Target, the acyl carrier protein from Curvibacter: MNIEHQVQQILIDKFHVDRALIQPGATLQDLGLDSLSLMEFVFALEDAFTVRIPEERVESARERLTLEELCSIIREHVGQHSAA

Starting design, a minibinder of 87 residues: PPPLSALPPMTRAIIILGRLAYRIFGLGEDLRPDFEAWERFARSGRATGDERLEALRRVFARKLSPELAAEVIARLRRQAARIVAQQ

Co-folded model of the target and the binder:
Amino acid sequence: MNIEHQVQQILIDKFHVDRALIQPGATLQDLGLDSLSLMEFVFALEDAFTVRIPEERVESARERLTLEELCSIIREHVGQHSAA
Amino acid sequence: PPPLSALPPMTRAIIILGRLAYRIFGLGEDLRPDFEAWERFARSGRATGDERLEALRRVFARKLSPELAAEVIARLRRQAARIVAQQ
């Protein structure tokens, strides 16, 4: 499963982010999402991957979370609901 | 206090989503005592879901505009309902 591809598709399809802005090192703020849209994006990811993203791993203003880091967080949690 | 996994699904969802929103909006250290008090209230068996969300709105409104705080809460309510319906 290519998590990066699915995240990119969600950004493009649901949040209308310019494909040219979607780079692994881009922060979520670089994508043009305000805080409310960022919250909705996180919700969409949780629904799409059936995960809960820990709030301490998400920071909109103080620790510049990148797409690469977000995908890593998702990868860490995918499948952990049913595995030790 | 009981763990989150022992709470009713709607209560758990509201608390988890409240924590996430707090981080996303970067509300910081100055509201942390108010937020922690809110979480204790939200975990109590005496509050309804609407009361929990309204109390959270008041915390957020201390830094966000009242209109934005209301928007955040509306989104949290919707997502909590979706989480519960998916269970």
């Amino acid at each position: 499963m290519n998590i990066e591809h699915q995240v990119q598709q969600i950004l493009i399809d649901k949040f209308h982010v310019d494909r040219a802005l979607i780079q692994p090192g881009a922060t979520l703020q670089d994508l043009g999402l305000d805080s409310l849209s960022l919250m909705e994006f996180v919700f969409a990811l949780e629904d799409a991957f059936t995960v809960r993203i820990p709030e301490e791993r998400v920071e909109s203003a103080r620790e510049r979370l990148t797409l690469e880091e977000l995908c890593s967080i998702i990868r860490e949690h995918v499948g952990q609901h049913s595995a030790a | 206090p009981p763990p989150l996994s022992a709470l009713p699904p709607m209560t758990r969802a509201i608390i988890i989503l409240g924590r996430l929103a707090y981080r996303i909006f970067g509300l910081g250290e100055d509201l942390r005592p108010d937020f922690e008090a809110w979480e204790r209230f939200a975990r109590s068996g005496r509050a309804t879901g609407d009361e929990r969300l309204e109390a959270l709105r008041r915390v957020f409104a201390r830094k966000l505009s009242p209109e934005l705080a209301a928007e955040v809460i509306a989104r949290l309510r919707r997502q909590a309902a979706r989480i519960v319906a998916q269970q």

The site on the target was mostly helical. Leu36, Leu38, Met39, Val42, Phe43 and Val58 formed a nonpolar surface, with Ser35 at one end. Around it lay the acidic side chains of Glu40, Glu46, Asp47, Glu55, Glu56 and Glu59, and a loop carrying Arg52 and Ile53.

The starting binder met this surface with its first and fourth helices. The first ran along the nonpolar residues and placed arginines against the target's Glu55 and Glu56, while the fourth stretched from the target's Leu36, past Met39 and Phe43, to Arg52. All structures and binding outcomes described here were computed, and none was measured. Each round made a change to the incumbent, the best design up to that point.

The first round put tyrosine in place of Arg75, and the variant came out far behind the starting design in the prediction. From the binder's fourth helix, the arginine had rested against the target's Leu36, Met39 and Glu40 and formed a salt bridge with Glu40. Arginine suits such a border, offering methylene groups to nonpolar neighbours and a positive tip to an acid. With tyrosine, the binder could not be placed reliably, so the lost charge and the bulky ring were plausible causes only.

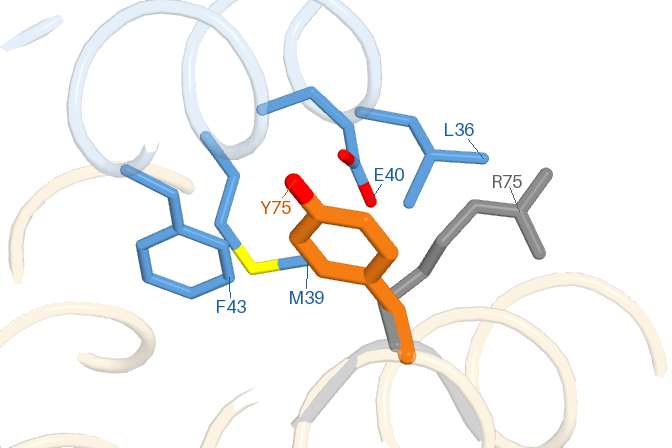
Tyrosine (orange) in place of the binder's Arg75 (gray), laid onto the earlier design's pose, with target residues Leu36, Met39, Glu40 and Phe43 in blue. Each close-up shows one of several predicted models, with close polar atoms joined by dashes; the text goes by what most predictions agree on, which may be fewer bonds.

With glutamate in place of Arg82, the design was expected to be a much weaker binder. This arginine, further along the fourth helix, had only grazed the target's Asp47. The variant yielded no dependable structure of the complex, but the likely difficulty was that a negative charge had replaced a positive one beside a target carboxylate.

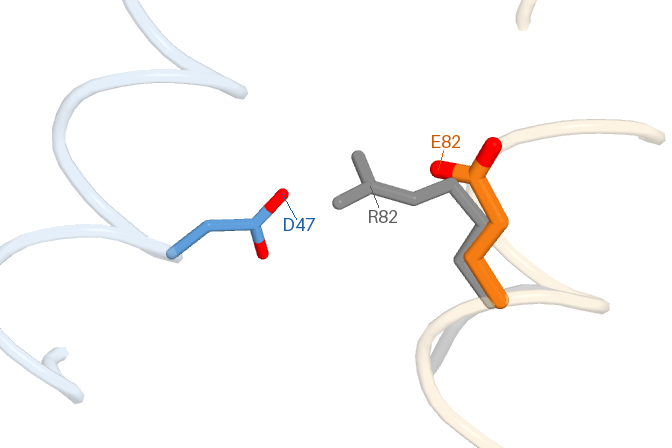
Glutamate in place of the binder's Arg82, laid onto the earlier design's pose, with target Asp47.

Arginine in place of Ala74 was expected to enhance affinity, and this variant became the incumbent. Neither side chain at this fourth-helix position kept in contact with the target, and elsewhere the binder's Leu76 lost its packing against the target's Met39. The contacts did not explain the gain, though extra positive charge may have helped near so acidic a surface.

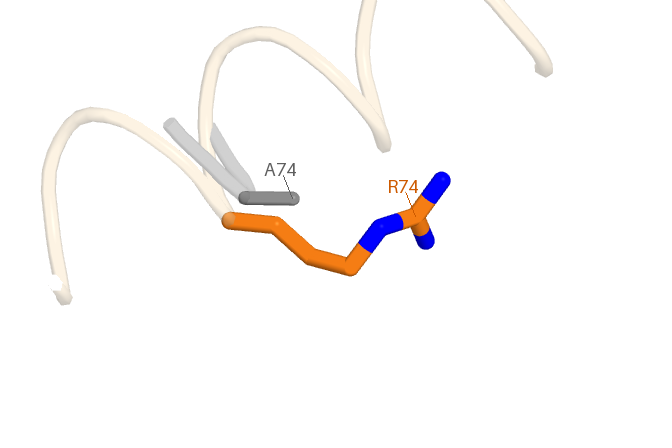
Arginine in place of the binder's Ala74, with no target residue near enough to be drawn.

The next round tried tryptophan in place of Leu17, and the modelled interface deteriorated. Both residues lay against the target's Phe43 from the first helix, but in the variant the binder's Leu20 lost touch with that ring, suggesting that the large indole disturbed the packing nearby. The binder's Arg23 gained a salt bridge to the target's Glu55 and its Leu76 returned to Met39, evidently without making up the difference. Leucine stayed.

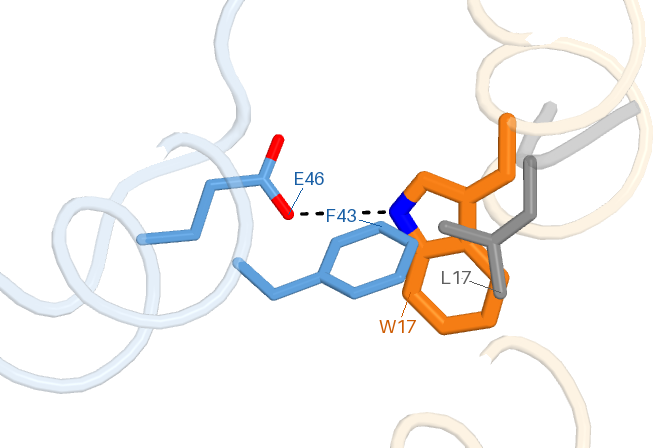
Tryptophan in place of the binder's Leu17, with target Phe43 and Glu46.

Tyrosine in place of Ile16 came out ahead in the prediction and joined Arg74 in the incumbent. The isoleucine, on the first helix, had simply leaned on the target's Arg52. Tyrosine kept that contact, packed against Glu46, and formed hydrogen bonds to Glu46 and the backbone of Ile53. A ring tipped with a hydroxyl, which can both donate and accept, appeared well matched to this polar edge of the site. Elsewhere, the binder's Leu76 regained the target's Met39, and the binder's Gln86 made a hydrogen bond to Asp47.

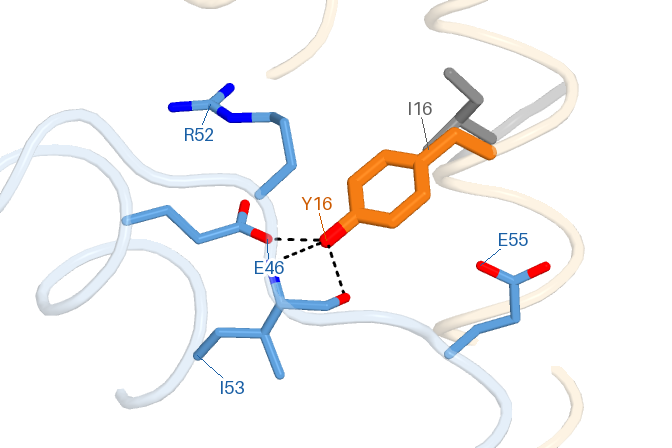
Tyrosine in place of the binder's Ile16, with target Glu46, Arg52, Ile53 and Glu55.

Methionine in place of Gln87 left the design about level by the score, and the incumbent stood. At the binder's C-terminus, outside the helix, neither residue had any lasting contact with the target, so a more hydrophobic side chain presumably found nothing to bury itself against.

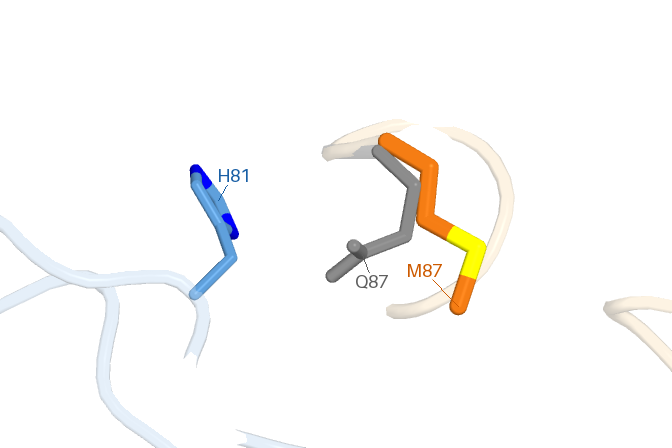
Methionine in place of the binder's Gln87, with target His81.

Phenylalanine in place of Tyr16 was expected to reduce affinity, and tyrosine was retained. The ring still sat against the target's Glu46 and Arg52 and also packed against Ile53, but the hydrogen bonds to Glu46 and the Ile53 backbone were gone. Because the two side chains differ only by a hydroxyl, the comparison pointed to that group as a real part of tyrosine's advantage.

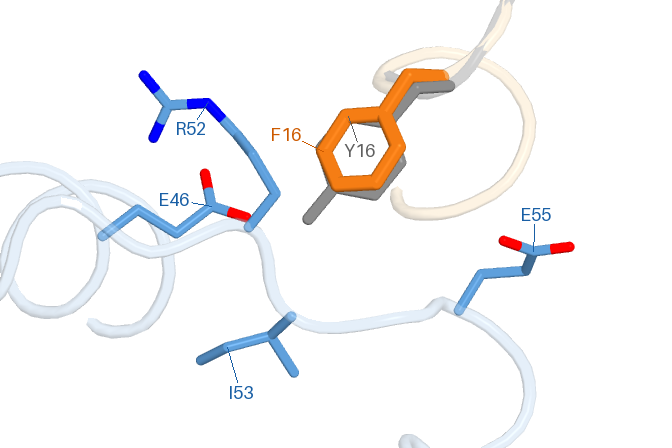
Phenylalanine in place of the binder's Tyr16, with target Glu46, Arg52, Ile53 and Glu55.

With alanine in place of Phe25, the modelled interface deteriorated sharply. This first-helix ring had covered the target's Ser35, Leu36 and Met39. Alanine kept none of that packing and showed only a hydrogen bond from its backbone to the target's Arg62. Within the binder, Ile24 exchanged the target's Ser35 for Val42, Leu68 met Leu36, and Gln86 lost its bond to Asp47. The simplest reading was that a methyl group could not cover the nonpolar surface that the ring had buried.

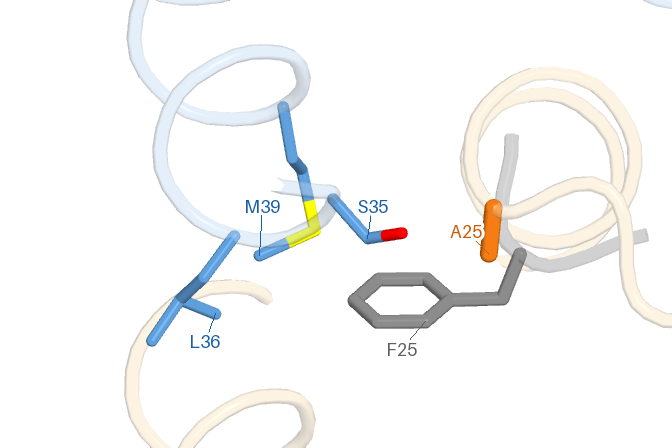
Alanine in place of the binder's Phe25, with target Ser35, Leu36 and Met39.

A design with glutamate in place of Leu20 was far inferior by the score. The leucine sat midway along the contact face of the first helix, against the target's Glu55 and Val58. No trustworthy arrangement of the two proteins emerged for the variant. Had the old one held, a carboxylate would have been pressed against both a nonpolar side chain and another acid, which probably accounted for the result.

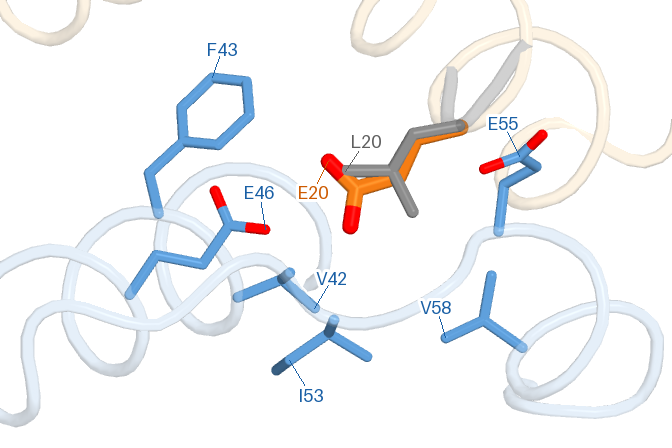
Glutamate in place of the binder's Leu20, laid onto the earlier design's pose, with target Val42, Phe43, Glu46, Ile53, Glu55 and Val58.

Valine in place of Glu71 was expected to leave affinity much as it was, and was not adopted. Like the glutamate, it touched the target's Leu36 from the fourth helix. Meanwhile the binder's Arg75 came away from Leu36, and its Leu76 from Met39. Any benefit from giving the target's leucine a nonpolar partner may have been cancelled by those losses.

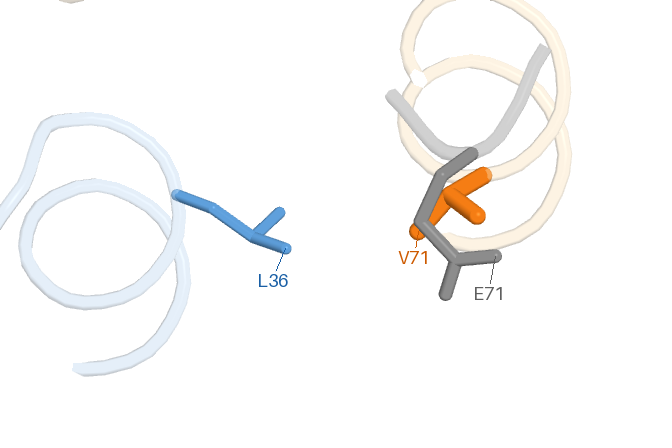
Valine in place of the binder's Glu71, with target Leu36.

Tryptophan in place of Arg19 came out roughly even in the prediction, leaving the incumbent unchanged. The first-helix arginine had both packed against the target's Glu55 and formed a salt bridge with it. Tryptophan preserved only the packing, while the binder's Ile24 picked up the target's Val42. Either this salt bridge contributed little, or the altered packing compensated for it.

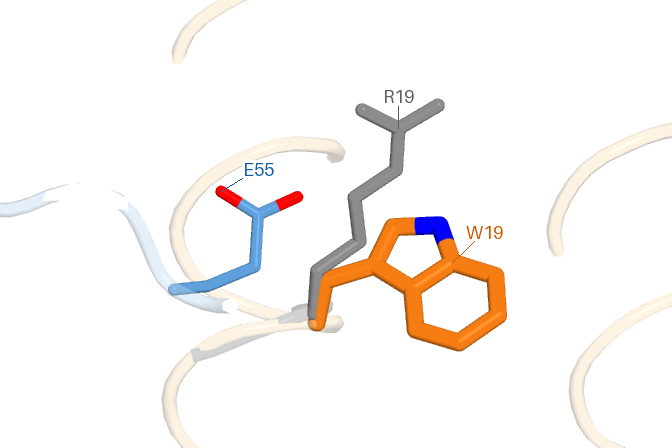
Tryptophan in place of the binder's Arg19, with target Glu55.

With lysine in place of Arg75, the design was expected to bind about equally well, and arginine stayed. Lysine reproduced the contacts with the target's Leu36, Met39 and Glu40, salt bridge included, and the binder's Ile24 again reached Val42. Set beside the earlier tyrosine, this suggested that the position called for a flexible chain with a positive end, which either basic residue could supply.

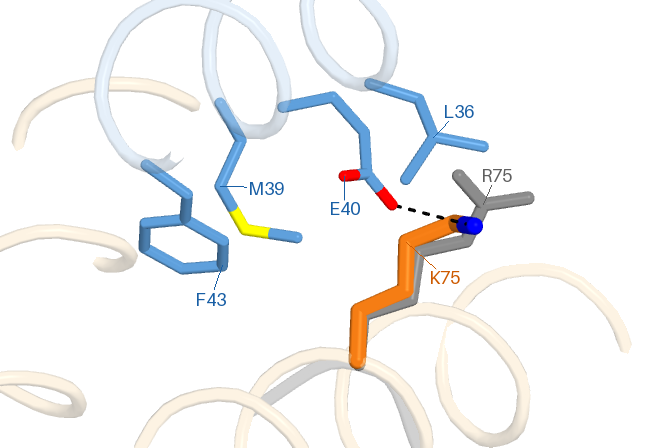
Lysine in place of the binder's Arg75, with target Leu36, Met39, Glu40 and Phe43.

Valine in place of Leu76 made no appreciable difference by the score and was not carried forward. The fourth-helix leucine had lain against the target's Met39 and Phe43, which the shorter valine scarcely reached. New contacts from the binder's Ile24 to the target's Val42, and from the binder's Leu68 to Leu36, hinted that neighbouring residues could offset the loss.

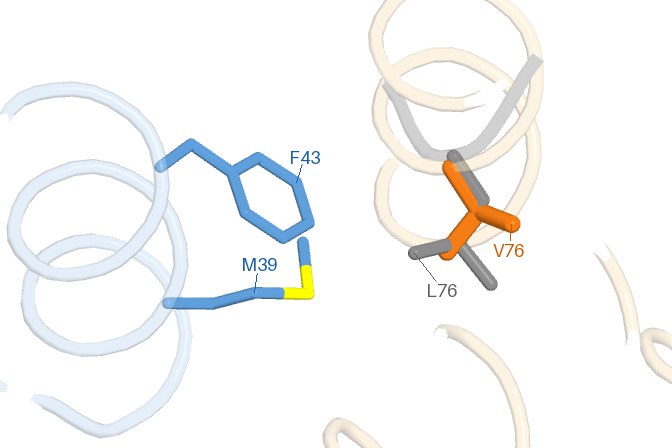
Valine in place of the binder's Leu76, with target Met39 and Phe43.

The following round put methionine in place of Glu71, and the prediction was essentially a tie, so glutamate remained. Methionine kept the contact with the target's Leu36, while the binder's Arg75 lost its own, as it had with valine. Acidic, branched and flexible nonpolar side chains had thus fared alike, implying little chemical preference at this position.

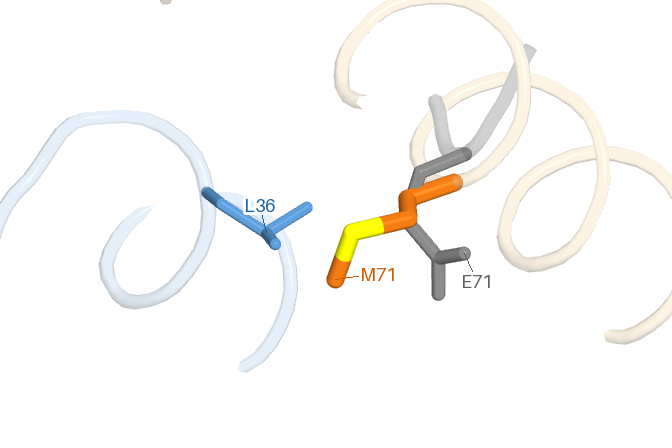
Methionine in place of the binder's Glu71, with target Leu36.

Tyrosine in place of Phe25 was expected to make a weaker binder and was set aside. The ring stayed on the target's Ser35 and the residue gained a hydrogen bond to the backbone of Leu36, but phenylalanine's packing against Leu36 and Met39 disappeared. In this incumbent, the polar bond apparently did not repay the nonpolar contact given up.

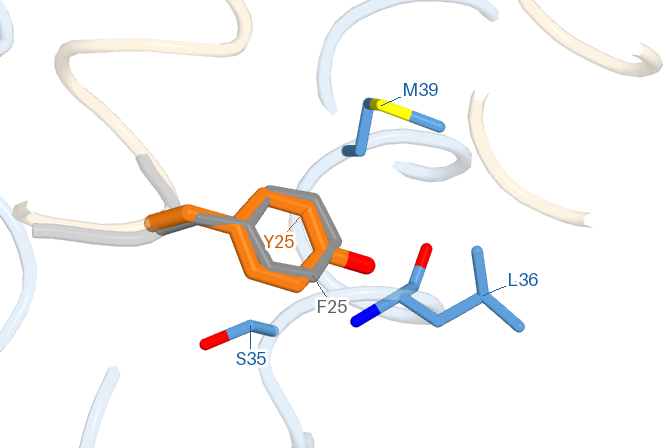
Tyrosine in place of the binder's Phe25, with target Ser35, Leu36 and Met39.

With arginine in place of Gln79, the modelled interface improved, and the change was carried forward with Tyr16 and Arg74. The fourth-helix glutamine had rested on the target's Phe43 and formed a hydrogen bond to Asp47. Arginine still lay on Phe43, added a hydrogen bond to its backbone, and formed salt bridges with Glu46 and Asp47. It also came close to the like charge of the target's Arg52, and the binder's Leu76 lost contact with Phe43, but pairing with the neighbouring acids seemed to outweigh those costs.

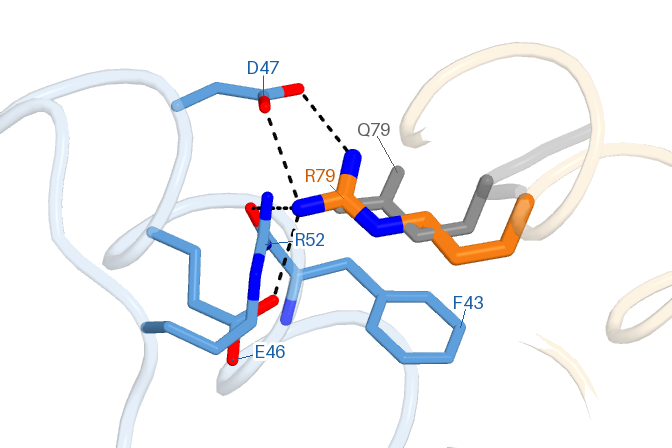
Arginine in place of the binder's Gln79, with target Phe43, Glu46, Asp47 and Arg52.

Isoleucine in place of Arg82 was expected to have little effect on affinity, and the incumbent held. By now Arg82 formed a salt bridge with the target's Asp47, whereas isoleucine made no persistent contact. The bridge may have been dispensable because the binder's Arg79 also engaged Asp47. The earlier setback with glutamate therefore looked more like repulsion than a need for arginine, although the two changes were made in different incumbents.

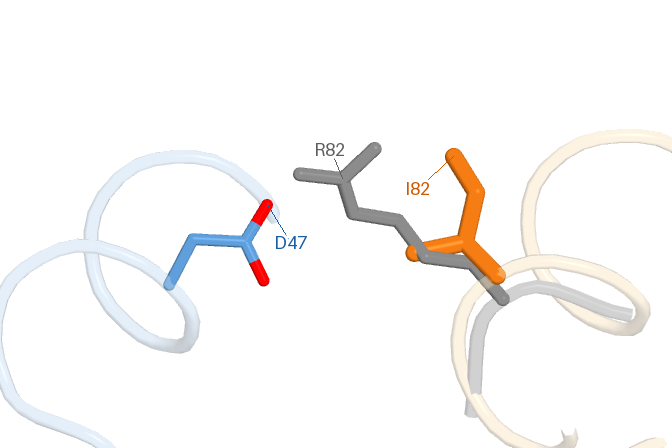
Isoleucine in place of the binder's Arg82, with target Asp47.

Tyrosine in place of Phe25, tried again with Arg79 present, came out about level in the prediction, and phenylalanine was kept. As before, tyrosine touched the target's Ser35 and formed a hydrogen bond to the Leu36 backbone. In this incumbent, however, phenylalanine covered Ser35 and Leu36 without Met39, so there may have been less packing to lose.

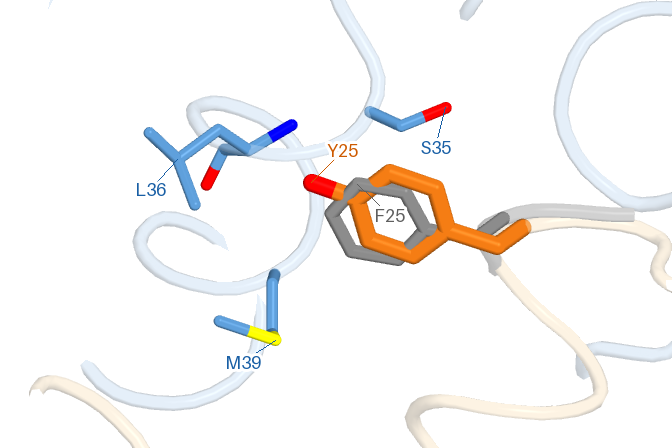
Tyrosine in place of the binder's Phe25, with target Ser35, Leu36 and Met39.

Isoleucine in place of Leu76 was on a par with the incumbent by the score and was not adopted. The leucine still touched the target's Met39, while its isomer held no regular contact with the target. Together with the valine result, this suggested that direct packing from position 76 added little.

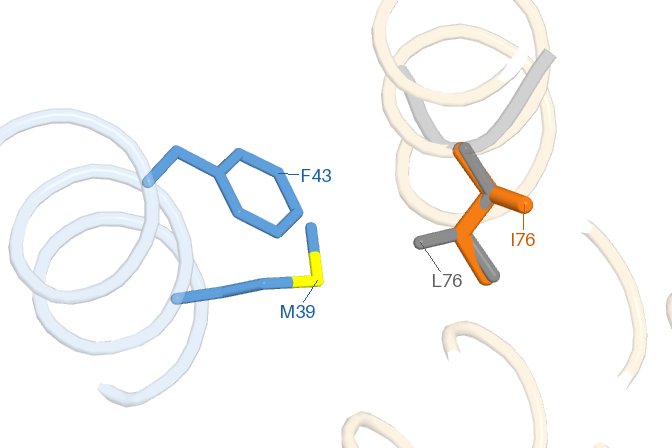
Isoleucine in place of the binder's Leu76, with target Met39 and Phe43.

The best design overall carried tyrosine in place of Ile16, arginine in place of Ala74 and arginine in place of Gln79. It came out far ahead of the starting design in the prediction, and its interface was modelled with confidence.

Its sequence: PPPLSALPPMTRAIIYLGRLAYRIFGLGEDLRPDFEAWERFARSGRATGDERLEALRRVFARKLSPELAAEVIRRLRRRAARIVAQQ

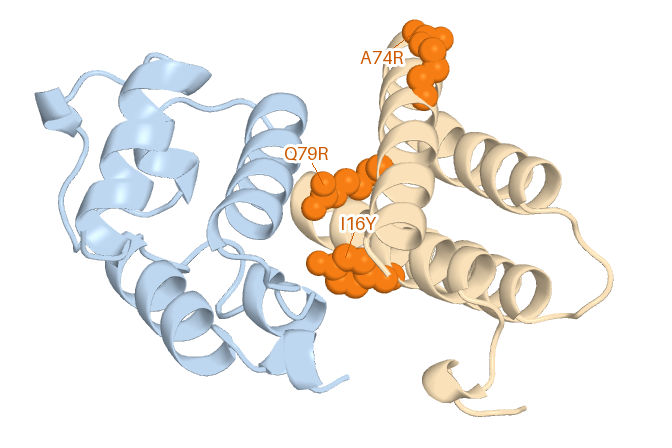
The whole final complex, with the target in pale blue, the binder in pale orange, and the binder's changed side chains Tyr16, Arg74 and Arg79 as orange spheres.

Taken together, the predictions favored a binder that covered the target's nonpolar surface and met the surrounding acids with positive charges and hydrogen bonds. On the first helix, that meant a nonpolar residue such as Leu20 against the target's Val58, an aromatic ring at position 25 over Ser35 and Leu36, and leucine rather than tryptophan at position 17 beside Phe43. Position 16 did best with tyrosine, whose hydroxyl could engage the target's Glu46 and the Ile53 backbone, whereas the same hydroxyl at position 25 was at best neutral.

On the fourth helix, the predictions favored arginine or lysine at position 75 for the target's Glu40, and arginine at position 79 for Glu46 and Asp47. Arginine at position 74 also helped, without any steady contact. Binder positions 19, 71, 76 and 87 tolerated the replacements tried but gained nothing from them. The predictions weighed most heavily against an acid at binder position 20 or 82, a side chain as small as alanine at position 25, and a neutral aromatic ring in place of the positive charge at position 75.